The target is UPF0175 protein AF_0597, from Archaea.

Target sequence: MGEGVYVRLWFPKDITKILGEKRLEEEAKLLVAIELYREGIVSLGKAAEIADLSIREFLYELRRRNVPLNYDLEELQKDIDVVGELL

Starting antibody Fv, numbered sequentially along each chain: VH: QVQLQQSGPRLVRPSQTLSLTCAISGDSITKTRYAWSWIRQSPSRGLEWLGRTAYLLGQINKYAVSVESRITVNPDTSRNQFTLQLNSVTPEDTALYYCARTDLEYILSLWVDYWGQGTLVTVSS VL: QSALTQPASVSGSPGQSITISCTGTSSDIGEFSFVHWYQQHPDKAPKVLLYEDSKRPSGVSSRFSGSKSGNTASLTISGLQAEDQADYHCQSLNSKYLLVFGGGTKLTVL

Predicted starting complex, target first:
Amino acid sequence: MGEGVYVRLWFPKDITKILGEKRLEEEAKLLVAIELYREGIVSLGKAAEIADLSIREFLYELRRRNVPLNYDLEELQKDIDVVGELL
Amino acid sequence: QVQLQQSGPRLVRPSQTLSLTCAISGDSITKTRYAWSWIRQSPSRGLEWLGRTAYLLGQINKYAVSVESRITVNPDTSRNQFTLQLNSVTPEDTALYYCARTDLEYILSLWVDYWGQGTLVTVSS
Amino acid sequence: QSALTQPASVSGSPGQSITISCTGTSSDIGEFSFVHWYQQHPDKAPKVLLYEDSKRPSGVSSRFSGSKSGNTASLTISGLQAEDQADYHCQSLNSKYLLVFGGGTKLTVL
Repeated sequence: MGEGVYVRLWFPKDITKILGEKRLEEEAKLLVAIELYREGIVSLGKAAEIADLSIREFLYELRRRNVPLNYDLEELQKDIDVVGELL
Repeated sequence: QVQLQQSGPRLVRPSQTLSLTCAISGDSITKTRYAWSWIRQSPSRGLEWLGRTAYLLGQINKYAVSVESRITVNPDTSRNQFTLQLNSVTPEDTALYYCARTDLEYILSLWVDYWGQGTLVTVSS
Repeated sequence: QSALTQPASVSGSPGQSITISCTGTSSDIGEFSFVHWYQQHPDKAPKVLLYEDSKRPSGVSSRFSGSKSGNTASLTISGLQAEDQADYHCQSLNSKYLLVFGGGTKLTVL
């Protein structure tokens, strides 16, 4: 397992009352992971890991938000075992 | 315009192999966006997906658990068609068989956008 | 038995709205699955009506709408018309990436 870091995010109390701290953490991780993927900073597999989701769950969240998959063969080959299992 | 044209026998005896062919016009079987499926329909069981072949990342086949020991879906790129072979049929395999194209554009969707005309296959002794 | 459960029949009068449900286990139609709907007139092949829960292909009337919540998807037909009389099937992709269908719903327009 590689090295990792934790970062702290401040939110107003009213938001944690609406969503709860656990859900807020999950949504923040997901949105960050999606943006890192959209910008090409991380692979599909790495983004799913950051979001703490399976590949299927992460793909679903991308599609719900109309975030396109990169079907470039070179990029797909980085995730070939995962994509092949879904097909 | 995409068209899926089916052919094959309508009567098969128990224990024999059911073989059907689907010819594709207006599209190529090797396009990575699509998978090519067989689906059957009976009054008692409704619609049942049987299996698919796809060319995303090379040729990949997947089959329904209920038939996976008996089924083969074979693409034929030179003829732009694909076949269903279902071994050891019983009367429970009597159904209206469809070939179909499924969209893989977003690999979790797999919805059917084109259906063949259907072939009623009766399995009886 | 079908992996997804639909009512066997639904009826409505012209101009009414009706809803057809499609329910299954979390492994068959769960939170991370899209649901698709097909319309099938007698002696015809099915054709796609909605895909990815609520998206309409070109040529499908906005009277058809869909939604999904939890393990249940719904197809709503507003302004019911005689030509809507048909069988309706739902379909999803299960946890093993296999296509699964509902048992079908016969819609009768009174």

Every structure here is computed, and every effect on binding is judged from those models rather than measured.

Trial 1 makes the replacement H:L56->I in CDR-H2, and the complex is predicted to form about as readily as with the starting design. H: and L: mark the binder's heavy and light chains, while target residues have no prefix. The isoleucine keeps the leucine's contact with L87 and adds Q77, but H:R52 loses its hydrogen bond to the L87 backbone and H:Y106 leaves P68. Gains and losses may cancel. The start remains the reference, the best design so far, on which each trial is built.

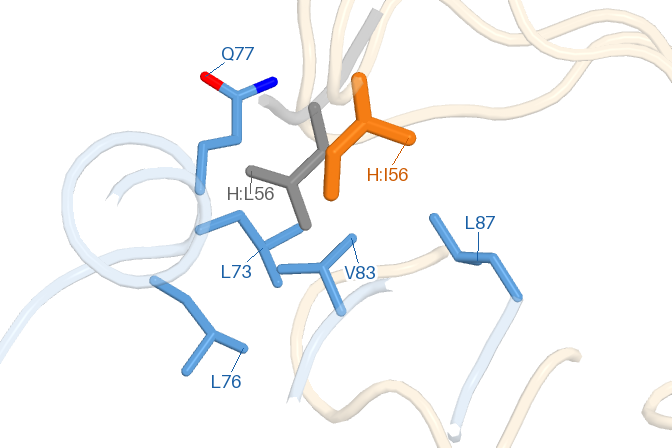
H:L56->I near target Q77 and L87, with the old side chain gray, the new one orange and target residues blue. Throughout, dashed lines are the polar contacts of just the one model drawn; only those that persist from model to model count as bonds in the text.

With L:F32->Y in CDR-L1, trial 2 is expected to match the reference as a binder. Either ring lies against E57 and Y60, so the added hydroxyl seems to offer little. This position's backbone hydrogen bond to R56 drops out, as do the contacts of H:L57 with I80 and H:Y106 with P68, at no evident cost. The phenylalanine stays.

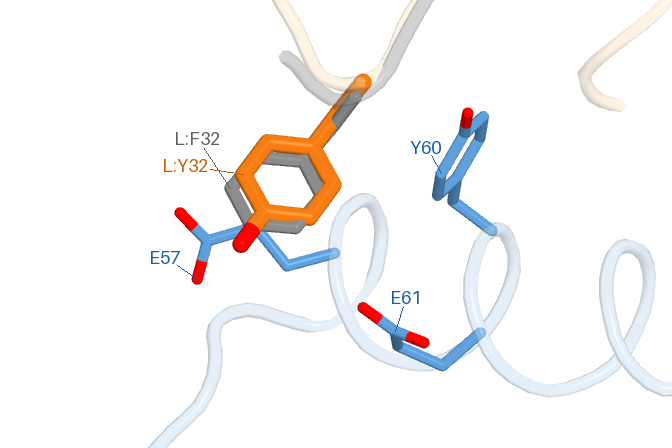
L:F32->Y beside target E57, Y60 and E61.

Once L:F32->D and the CDR-L3 replacement L:Y97->F are made in trial 3, the predicted interaction is undermined. In the reference, L:F32 rests on E57 and Y60, and L:Y97 on R56, E85 and L86. The variant cannot be placed reliably, so its contacts are unknown. Aspartate removes a ring and would put a negative charge near E57, a plausible penalty, though this trial alone cannot separate the replacements. The pair is dropped.

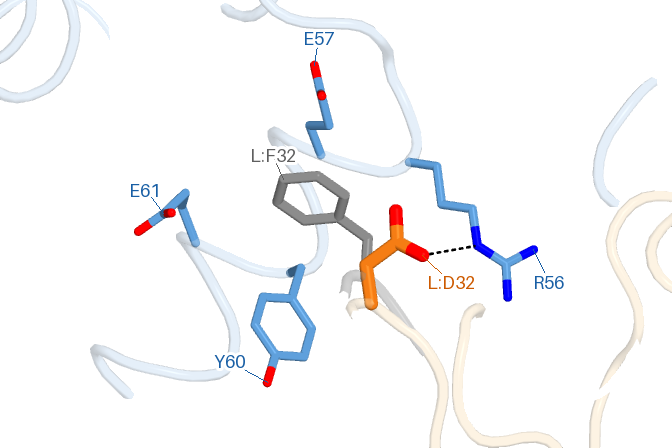
L:F32->D with target R56, E57 and Y60.

Carrying only L:Y97->F, the binder of trial 4 is predicted to be no different from the reference, which stands. Phenylalanine still meets R56 and L86 but no longer reaches E85, suggesting that the hydroxyl is dispensable. This points to the aspartate, alone or in combination, as the source of the loss in trial 3.

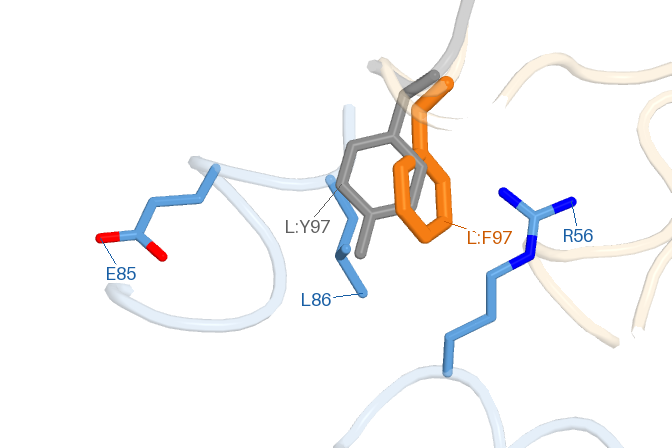
L:Y97->F with target R56, E85 and L86.

Trial 5 pairs H:Y106->V in CDR-H3 with L:N94->Q in CDR-L3, and the computed effect on binding is unfavorable. The tyrosine spans L62, R63, P68 and L69 and hydrogen-bonds to the V67 backbone, while L:N94 bonds to R56 through its own backbone. No dependable model of the variant emerges. Valine lacks both the reach and the hydroxyl of tyrosine, but glutamine might also disturb its own loop, so either could be responsible. Neither is kept.

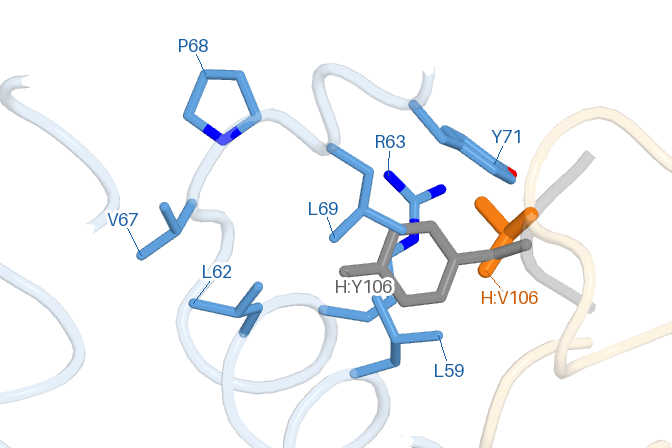
H:Y106->V among target L62, R63, V67, P68 and L69.

In trial 6, H:L108->M in CDR-H3 appears to have no real effect on predicted binding. Leucine touches R56, L59 and Y60, and methionine retains L59 and Y60. A flexible nonpolar side chain of similar size seems to serve this patch equally well. The reference keeps its leucine.

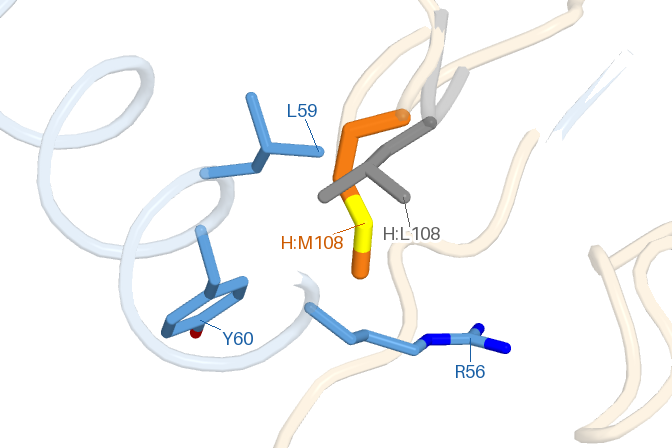
H:L108->M against target R56, L59 and Y60.

When the binder undergoes H:L56->R and the CDR-L1 replacement L:S33->D in trial 7, its complex is expected to form less readily. Beforehand, H:L56 lies against L87 and L:S33 hydrogen-bonds to the target's R56; afterward, the binder's position is uncertain. Arginine would bring charge to a nonpolar contact. Aspartate looks like a natural partner for the target's arginine, but may not fit where serine does. The cause stays unresolved, and both are discarded.

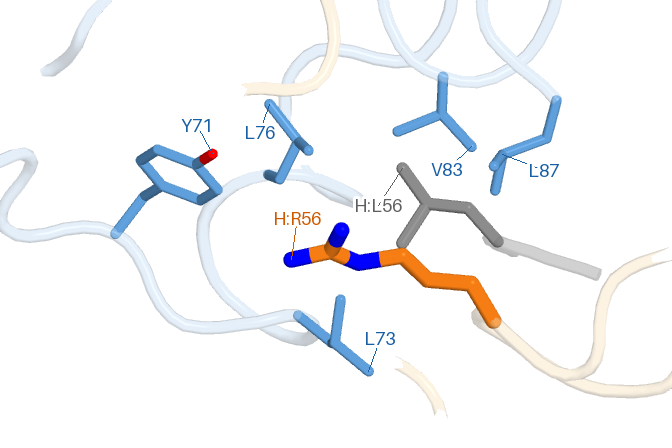
H:L56->R near target L76, V83 and L87.

With H:L108->W in trial 8, the reference is predicted to remain the better binder. The leucine's fit against R56, L59 and Y60 gives way to a complex too uncertain to read. Since methionine is tolerated here, the likely difficulty is the bulk and rigidity of tryptophan's fused rings.

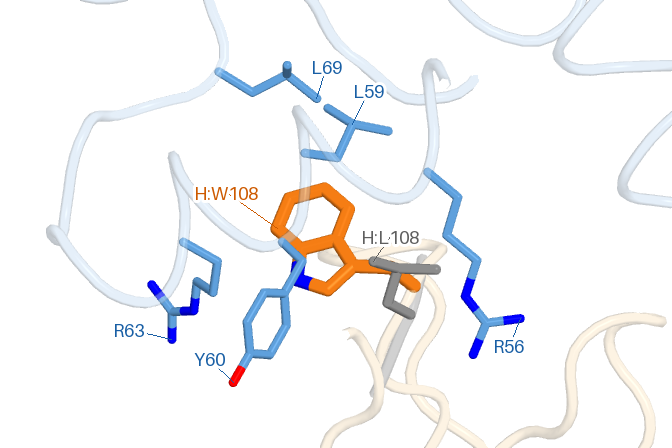
H:L108->W with target R56, L59, Y60 and R63.

Once L:E52->D is made in CDR-L2 in trial 9, the modelled interaction is greatly strengthened. Both acids sit against R63 and form a salt bridge with it, so the local contacts do not explain the gain. Elsewhere, H:T32 and H:L56 now meet Y71, H:R52 hydrogen-bonds to the L86 backbone, and H:L57 leaves V83. Perhaps the shorter acid holds the bridge while letting the heavy chain settle differently. This variant becomes the reference.

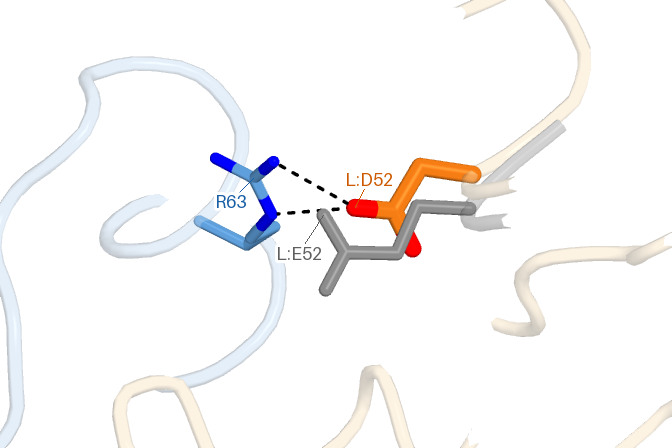
L:E52->D beside target R63.

Carrying H:T32->F in CDR-H1 together with L:Y97->F, the design in trial 10 is predicted to be a stronger binder than the reference. Where threonine touches only Y71, H:F32 extends to L73 and L76, a hydrophobic surface suited to a ring. L:F97 keeps L86 but gives up R56. Meanwhile H:L104 gains Y71, H:R52 loses its bond to L86, and H:L56 leaves L76. Because L:Y97->F alone is neutral in trial 4, H:F32 is the likelier contributor, although that comparison uses an earlier reference. Both replacements are carried forward.

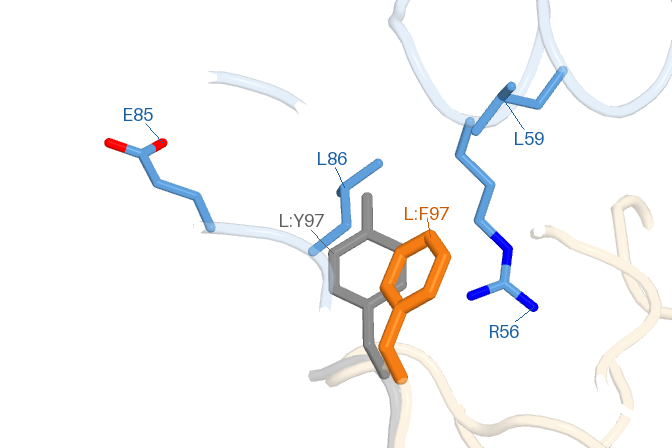
L:Y97->F near target R56, L59, E85 and L86.

Trial 11 introduces L:F34->E in CDR-L1, and the computed effect on binding is strongly unfavorable. The phenylalanine lies against Y60 and R63, whereas the variant has no trustworthy placement. Glutamate could in principle pair with R63, but L:D52 already does so. The replacement probably sacrifices aromatic packing while crowding negative charges together. The reference is unchanged.

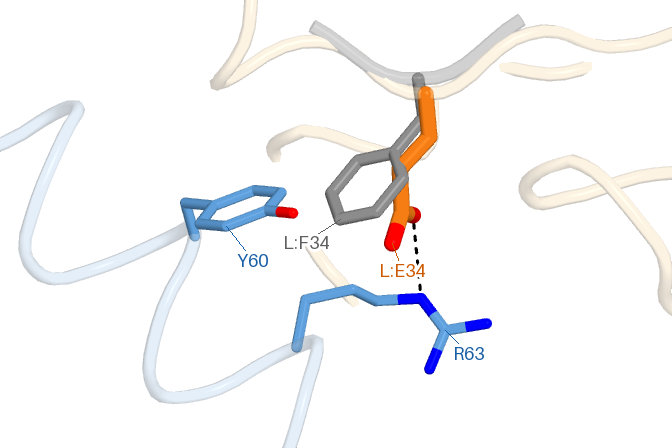
L:F34->E with target Y60 and R63.

In trial 12, L:E31->V in CDR-L1 appears to leave predicted binding about where it is. Both side chains only graze Y60, which may be why exchanging a charge for a nonpolar group matters so little. H:L104 loses its packing against Y71 without a clear penalty. The valine is not adopted.

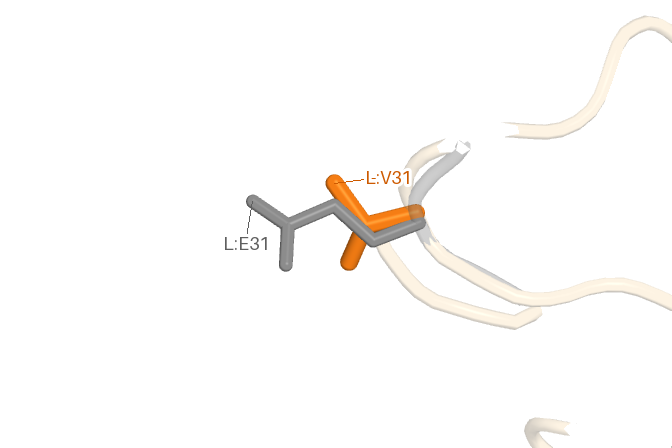
L:E31->V, with no target residue near enough to be drawn.

When the binder undergoes L:S95->R and L:F97->I, both in CDR-L3, in trial 13, its complex is expected to form far less readily. The direct contacts reveal little: arginine skims R56 as serine does, and isoleucine keeps the contact with L86. However, the backbone of nearby L:L93 loses its hydrogen bond to R56. A positive charge near that arginine, or the loss of the ring, could unsettle the loop. Neither replacement is isolated, and neither is kept.

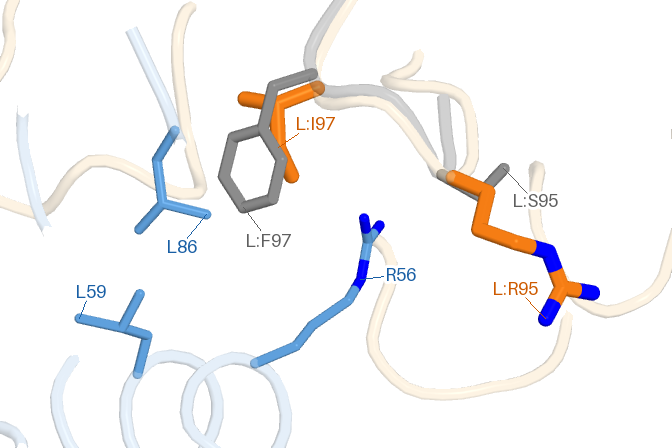
L:F97->I and L:S95->R near target R56, L59 and L86.

With H:I107->L in CDR-H3, trial 14 is predicted to outperform the reference as a binder. Isoleucine sits among L59, L69, V83, L86 and L87, and leucine keeps all but L86. The contacts alone do not account for the improvement. The side chains are isomers, so moving the branch away from the backbone may simply allow an easier fit in this hydrophobic cluster. The variant becomes the reference.

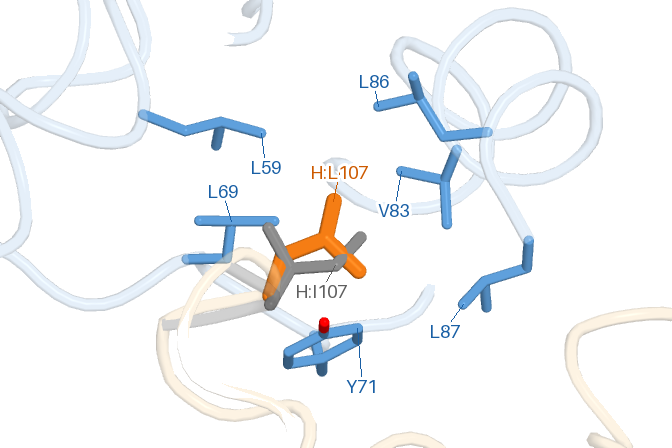
H:I107->L among target L59, L69, V83, L86 and L87.

Once H:L107->D is made in trial 15, the modelled interaction is severely undermined. The leucine's partners, L59, L69, V83 and L87, are all nonpolar, and no reliable arrangement is found for the variant. Aspartate resembles leucine in outline, but burying its charge would mean shedding water with no polar side chain to compensate. The leucine stays.

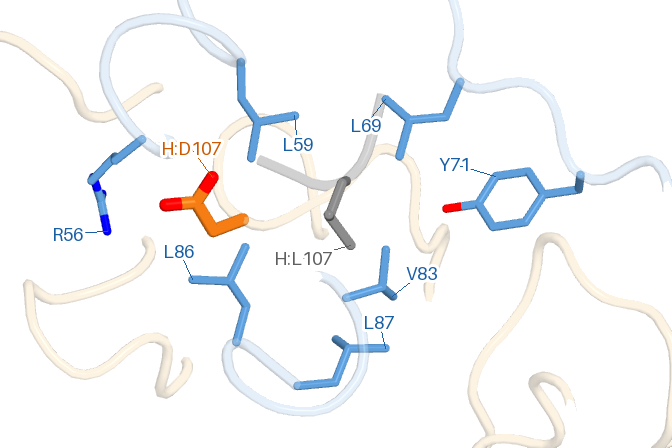
H:L107->D, laid onto the earlier design's pose, among target L59, L69, V83 and L87.

Carrying L:F32->Y on the current reference, the binder of trial 16 is expected to be about as strong as before. Tyrosine preserves the packing against E57 and Y60 and, this time, the backbone hydrogen bond to R56. Together with trial 2, this suggests that either ring serves. The reference again keeps phenylalanine.

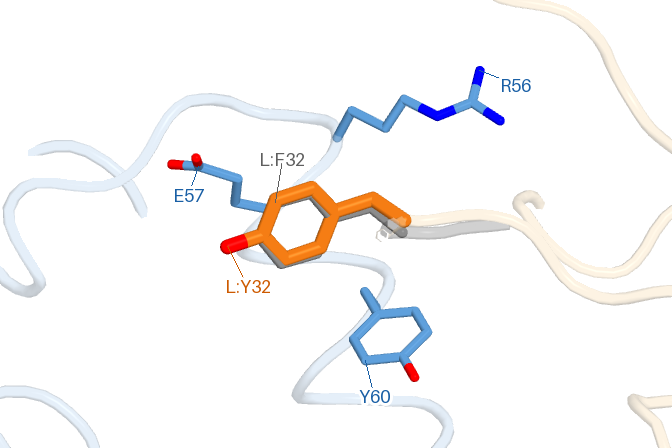
L:F32->Y with target R56, E57 and Y60.

Trial 17 combines H:R33->N in CDR-H1 with H:L56->I, and the computed effect on binding is strongly unfavorable. Both old side chains only brush the target, whereas asparagine settles against Y71 and isoleucine against L76 and L87. H:K62 also gains a hydrogen bond to the E85 backbone. Yet H:F32 loses its packing with L76, H:L104 with Y71 and H:L107 with V83, so the new contacts may displace more valuable ones. H:L56->I is neutral in trial 1, but its surroundings have since changed, and the loss cannot be assigned to the asparagine alone. Both are dropped.

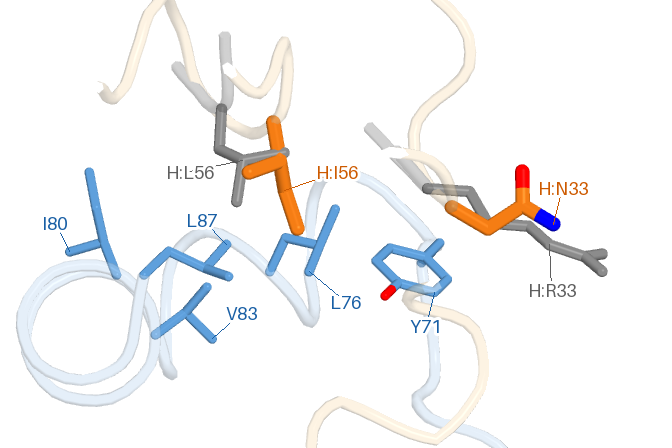
H:L56->I and H:R33->N near target Y71, L76, V83 and L87.

The best design overall is that of trial 14, which carries L:E52->D, H:T32->F, L:Y97->F and H:I107->L. It is predicted to bind far better than the start, and its interface is modelled with confidence.

Final sequence: VH: QVQLQQSGPRLVRPSQTLSLTCAISGDSITKFRYAWSWIRQSPSRGLEWLGRTAYLLGQINKYAVSVESRITVNPDTSRNQFTLQLNSVTPEDTALYYCARTDLEYLLSLWVDYWGQGTLVTVSS VL: QSALTQPASVSGSPGQSITISCTGTSSDIGEFSFVHWYQQHPDKAPKVLLYDDSKRPSGVSSRFSGSKSGNTASLTISGLQAEDQADYHCQSLNSKFLLVFGGGTKLTVL

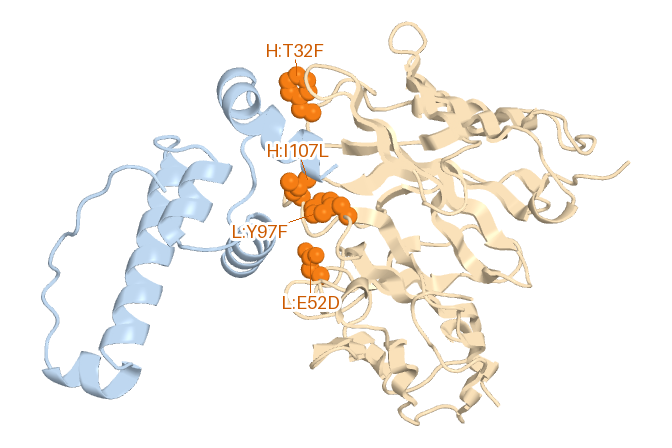
The whole final complex, with the target pale blue, the binder pale orange and side chains that differ from the start as orange spheres.

The predictions favor a heavy chain that covers the target's hydrophobic surface with well-fitted nonpolar side chains. That means leucine at H:107 among L59, L69, V83 and L87, leucine or methionine at H:108 against L59 and Y60, and probably phenylalanine at H:32 across Y71, L73 and L76. H:L57, H:I60 and H:L104 extend this cover, while H:Y106 lies along R63 and the loop from N66 to P68.

On the light chain, they favor polar partners for the target's arginines, flanked by rings. R63 is better served by aspartate than glutamate at L:52, and R56 hydrogen-bonds with L:S33 and the backbones of L:F32, L:L93 and L:N94. Phenylalanine suits L:34, and either phenylalanine or tyrosine suits L:32 and L:97.

The clearest things to avoid are an acid at H:107 or L:34 and tryptophan's bulk at H:108. The paired trials add more tentative cautions against removing the rings at H:106, L:32 and L:97, introducing charge at H:56, L:33 or L:95, and changing H:R33 together with H:L56.